User: The target is a colicin immunity protein from Burkholderiales.

Target sequence: MEIDIQRRYDSSDDFFSVGGSVVMKLSVDAAIAVCARATQWGLVITRIEGGIWHFPGFEARVDCIWDGIDPPVDVGAAEKNNQAAAEFIRSESDVHDVFVVTAPQLTG

Starting nanobody, numbered sequentially along the chain: QVQLVESGGGLVQPGGSLRLSCVASGFTISSSSIQIIGWFRQAPGKEREGLSLIYISSGGSTSYSDSVKGRFTISRDNAKNTVYLQMNSLKPEDTAVYYCVAKRMIGLIYKKYWGQGTQVTVSS

All structures and binding effects here are computed predictions, not measurements.

Is I36→Y in the binder bad news for binding?

Model: No, it's good news: predicted binding improves greatly, and this variant becomes the template for further edits. Either side chain, in CDR1, rests against target D63. Elsewhere, binder Q35 gains contacts with target I65 and F88, while binder K103 trades its bonds to target D63 for a hydrogen bond to S91. The larger ring may help by resettling its neighbours.

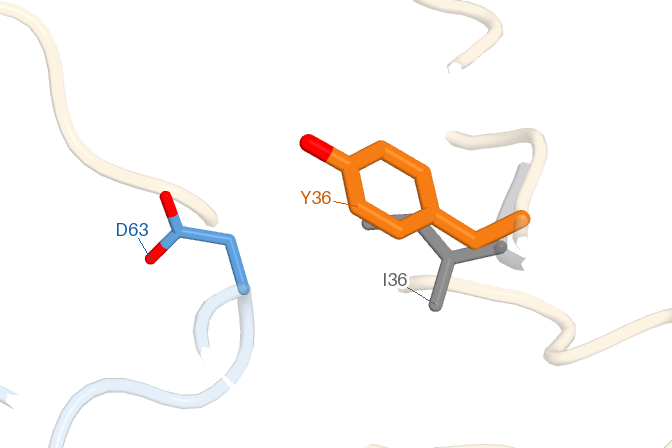
I36→Y beside target D63, with the old side chain gray, the new one orange and target residues blue. Throughout, dashed lines are the polar contacts of just the one model drawn; the text goes by what most predictions agree on, which may be fewer bonds.

User: Judge the L108→G variant: does binding drop?

Model: No, predicted binding climbs, making this the template. The CDR3 leucine lies against A84 on the target helix, whereas glycine only grazes target E87. Binder Y110 gains contact with target W66 and a backbone hydrogen bond to E87, so a shift in the loop may outweigh the lost packing.

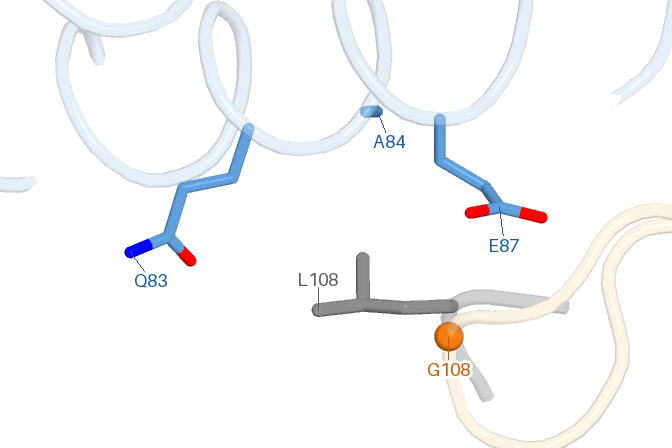
L108→G near target Q83, A84 and E87.

User: Thinking about Q35→Y for the binder. Worth it?

Model: Probably not; binding is predicted to fall. In CDR1, glutamine hydrogen-bonds to the backbone of target I65 and touches F88. Tyrosine keeps both contacts and reaches target W66 and D67, but binder Y110 loses its packing against target W66 and its backbone bond to E87. The two tyrosines may compete for space.

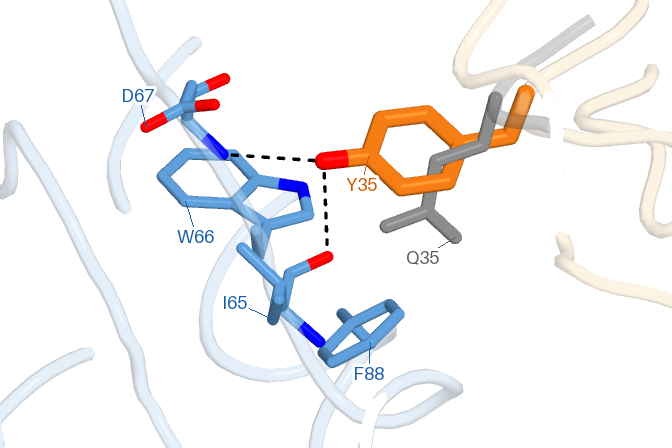
Q35→Y with target I65, W66, D67 and F88.

User: Tell me if M105→Q compromises binding.

Model: Yes, predicted binding is badly compromised. The CDR3 methionine sits against target A84, which glutamine hardly reaches, and binder Y110 again loosens its hold on target W66 and E87. A polar amide is probably a poor partner for alanine's methyl group.

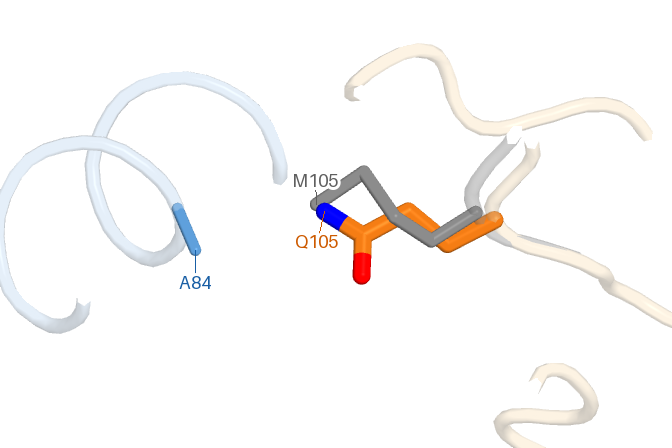
M105→Q beside target A84.

User: Is the Y110→F variant predicted to be the better binder?

Model: No, it is predicted to be comparable, so the template stays. Removing the hydroxyl costs this CDR3 residue its hydrogen bond and packing with target W66. It keeps its contacts with target E87 and F88 and adds S91, suggesting that the ring matters more than the hydroxyl.

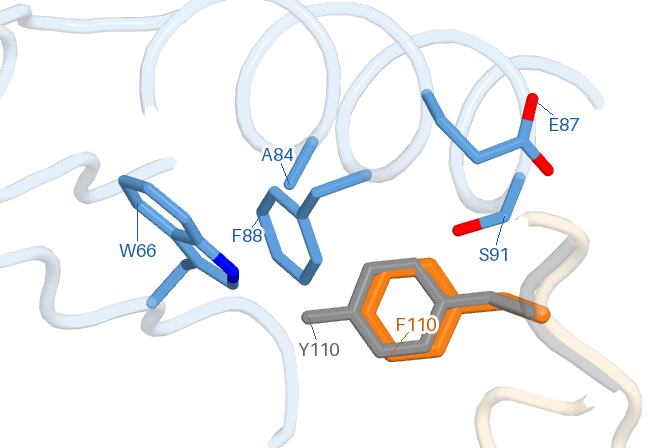
Y110→F among target W66, E87, F88 and S91.

User: Could G108→L/I109→T/Y110→F weaken the interaction?

Model: Yes, it is predicted to weaken it greatly. In CDR3, leucine only brushes target Q83 and E87, and threonine, like isoleucine, scarcely meets E87. Phenylalanine gains target S91 but loses W66 and the backbone bond to E87. Since Y110→F alone is neutral, the cost probably comes from the other edits or the combination.

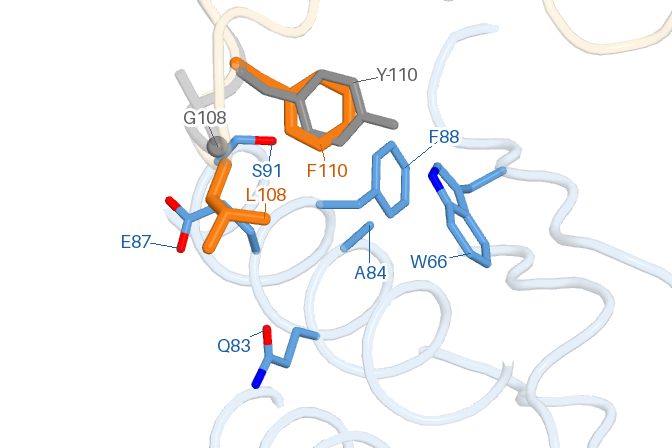
Y110→F and G108→L with target W66, Q83, E87, F88 and S91.

User: Is Q35→L/G108→L/Y110→F bad news for binding?

Model: No, it's good news: predicted binding improves, and all three edits enter the template. Binder L35 gives up glutamine's hydrogen bond to target I65 but stays against F88. Unlike glycine, binder L108 nestles against target Q83 and A84. Binder F110 loses tyrosine's hydrogen bonds but covers target W66, E87, F88 and S91. Nonpolar side chains seem to suit this patch together, though no single edit can take the credit.

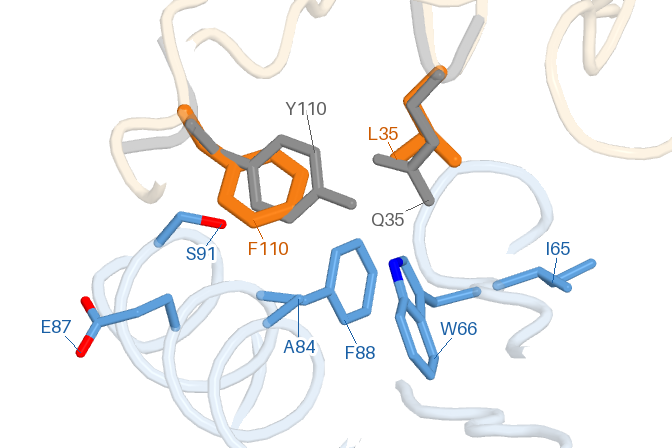
Y110→F and Q35→L with target I65, W66, E87, F88 and S91.

User: Judge the S58→E variant: does binding drop?

Model: Yes, predicted binding drops sharply. The CDR2 serine touches and hydrogen-bonds to D67 on the target strand. The variant cannot be placed reliably, so its contacts are unknown, but a longer, negatively charged side chain would plausibly repel that aspartate.

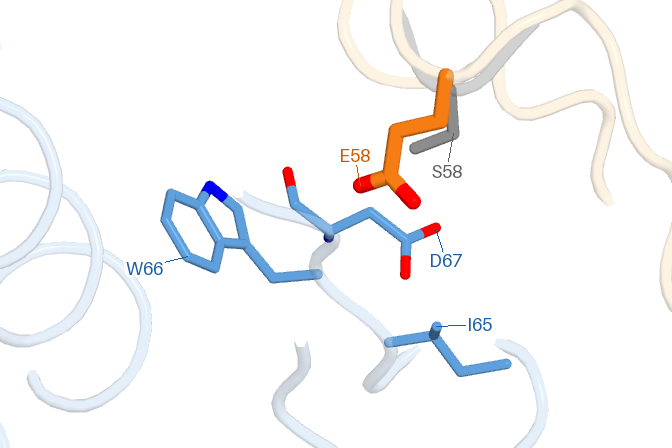
S58→E laid onto the template's pose, near target I65, W66 and D67.

User: Thinking about F110→V. Worth it?

Model: Probably not; binding is predicted to fall steeply. Phenylalanine spans target W66, E87, F88 and S91, while valine retains only S91. Binder M105 picks up target E87 and F88, but apparently cannot replace a flat ring lying against the target's aromatic side chains.

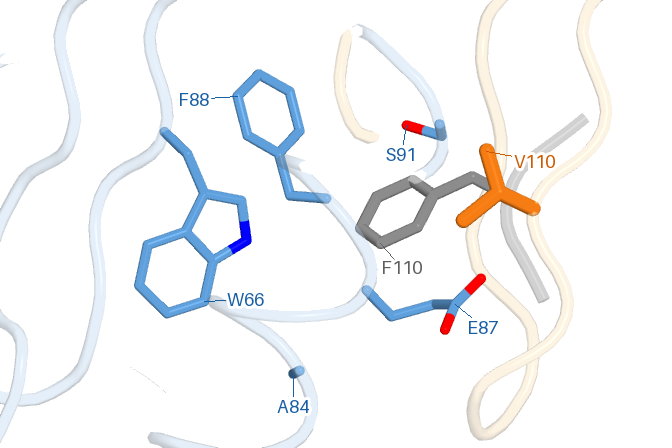
F110→V among target W66, E87, F88 and S91.

User: Tell me if Y55→N compromises binding.

Model: Yes, predicted binding is compromised. The CDR2 tyrosine hydrogen-bonds to the backbone of target V62 and leans on I65. Asparagine makes no lasting contact. It can form hydrogen bonds too, but is probably too short to reach.

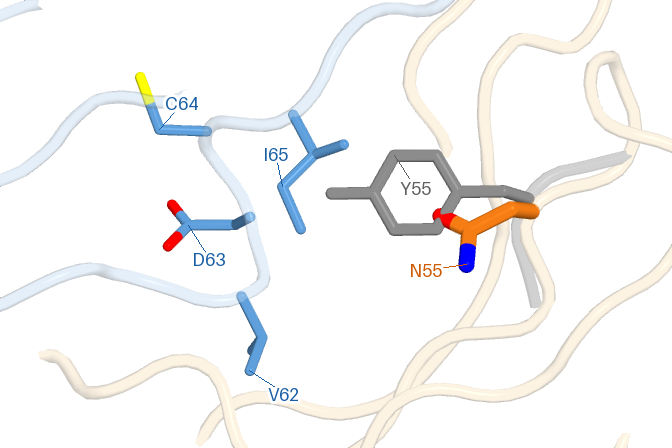
Y55→N near target V62, D63, C64 and I65.

User: Is the I37→M variant predicted to be the better binder?

Model: No, it is predicted to be worse. Neither side chain at this CDR1 position steadily touches the target, so the contacts don't explain the loss.

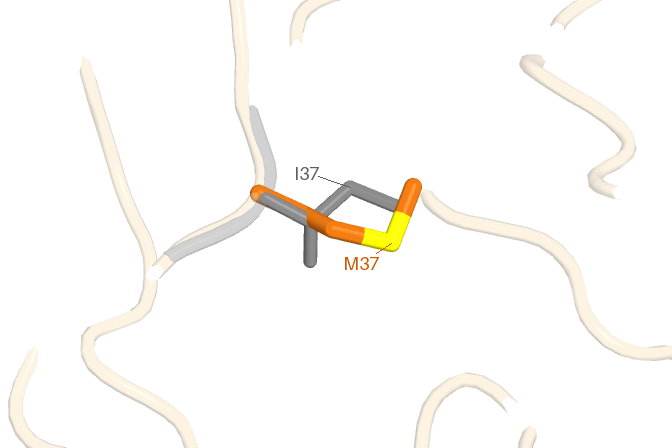
I37→M, with no target residue close enough to be drawn.

User: Could F110→W weaken the interaction?

Model: Yes, it is expected to weaken it. Tryptophan keeps target F88 and S91 but loses W66 and E87. Binder M105 and L108 also come away from the target helix, suggesting that the bulkier ring unseats CDR3.

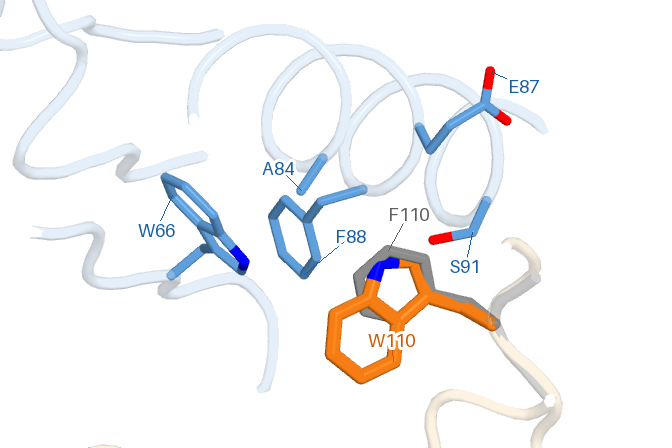
F110→W among target W66, A84, E87, F88 and S91.

User: Is L53→Y bad news for binding?

Model: Yes, the prediction is very bad news. The CDR2 leucine rests against D63 in a target loop. Tyrosine touches target V62 as well, but the binder's framework residue F40 loses its contact with target D63. The added bulk may crowd this part of the interface.

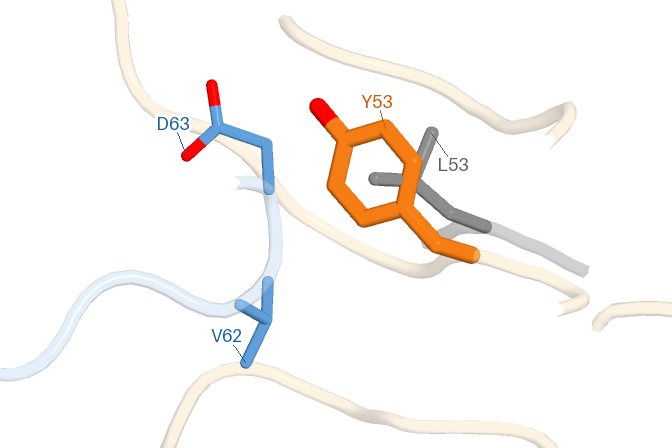
L53→Y beside target V62 and D63.

User: Judge the Y55→I variant: does binding drop?

Model: Yes, a large drop is predicted. The hydrogen bond to target V62 and the packing against I65 both disappear, leaving a glancing contact with D67. Isoleucine is hydrophobic, but lacks the reach and the hydroxyl that this site seems to need.

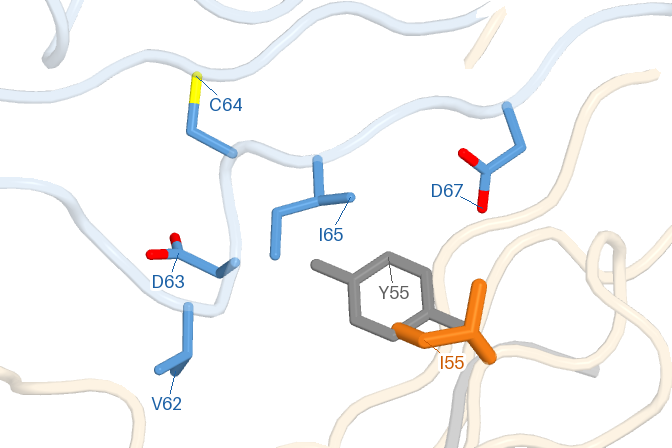
Y55→I near target V62, I65 and D67.

User: Thinking about Y55→W/S58→H/L108→Y. Worth it?

Model: Probably not; binding is predicted to fall a long way. Tryptophan keeps target I65 and adds D63, but loses the bond to V62. Histidine stays against target D67, now bonding to its backbone, and tyrosine touches target Q83 and A84 as leucine does. The lost bond is a suspect, but this trial cannot separate the edits.

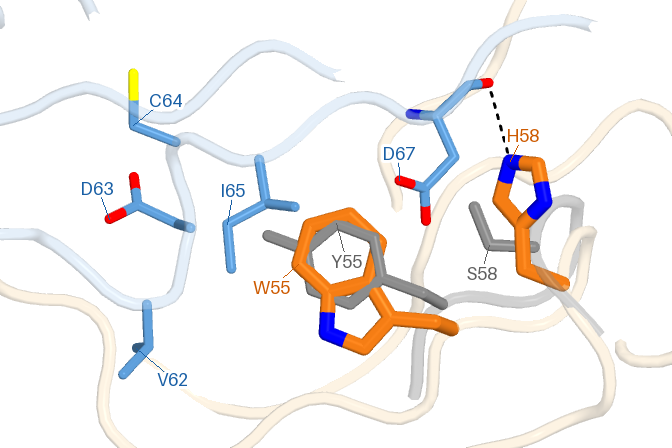
Y55→W and S58→H with target V62, D63, I65 and D67.

User: Tell me if L35→R/Y36→F/Y55→H compromises binding.

Model: Yes, predicted binding suffers severely. In the template, binder L35 meets target F88, binder Y36 meets target D63, and binder Y55 holds target V62 and I65. The variant's placement is too uncertain to show what survives. Putting a charge beside target F88 or removing the hydroxyls could hurt, but no edit can be singled out.

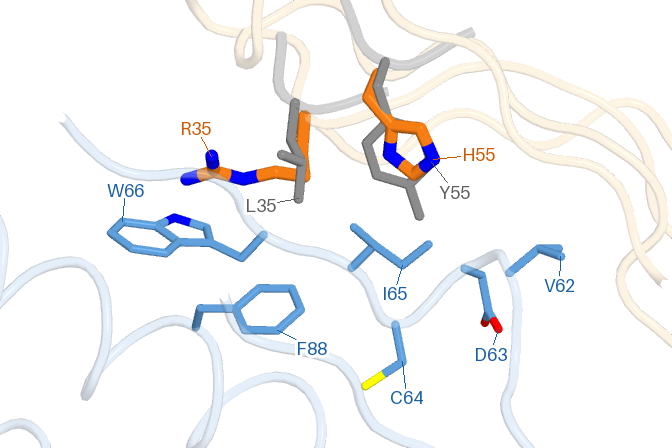
Y55→H and L35→R with target V62, I65, W66 and F88.

User: Is the variant with Y55→W alone predicted to be the better binder?

Model: No, it is predicted to be far worse. Tryptophan lies against target D63 and I65 without tyrosine's bond to the V62 backbone, and binder S58 loses its hold on target D67. The wider ring may push neighbouring CDR2 residues out of place.

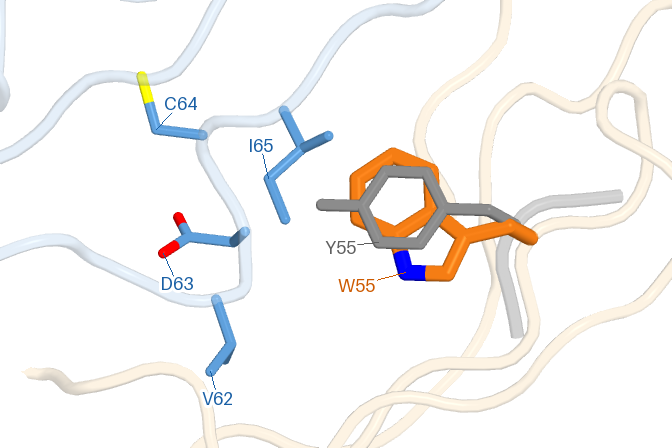
Y55→W near target V62, D63, C64 and I65.

User: Which design ranks best overall?

Model: The template carrying Q35→L/I36→Y/Y110→F, with position 108 back at its starting leucine. It is predicted to bind far better than the start, and its interface is modelled with confidence.

Final sequence: QVQLVESGGGLVQPGGSLRLSCVASGFTISSSSILYIGWFRQAPGKEREGLSLIYISSGGSTSYSDSVKGRFTISRDNAKNTVYLQMNSLKPEDTAVYYCVAKRMIGLIFKKYWGQGTQVTVSS

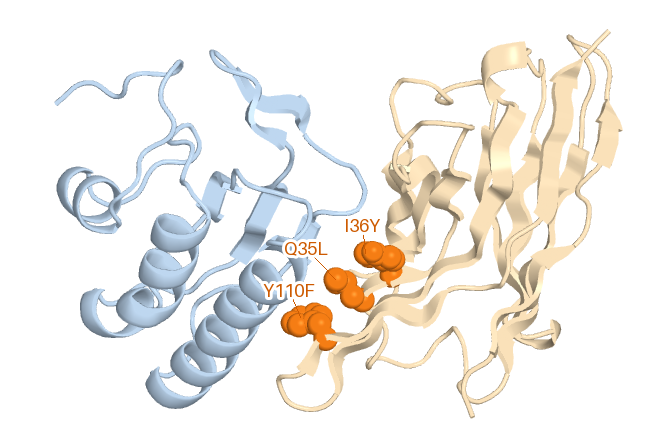
The final complex, with the target pale blue, the binder pale orange and side chains that differ from the start as orange spheres.

User: What does this target want from a binder?

Model: Against the target helix and nearby W66, the predictions favor nonpolar packing. Binder L35 meets target F88, binder M105 and L108 cover target A84, and position 110 takes phenylalanine or tyrosine. Position 108 seems to depend on its neighbours, since glycine wins in one setting and leucine belongs to the best combination.

Along the target's V62 to D67 stretch, they favor binder Y36 and L53 against target D63, with I36→Y giving the largest predicted gain. They also favor binder Y55 hydrogen-bonding to the target V62 backbone and a small serine at binder position 58 bonding to target D67. Binder K103 forms a salt bridge with target E92, though no trial tests it.

The predictions argue against glutamine at binder position 105, an acid at 58, methionine at 37, tyrosine at 35 or 53, valine or tryptophan at 110, and every replacement tried for Y55. They favor side chains that fit without disturbing their neighbours over larger ones that merely touch more of the target.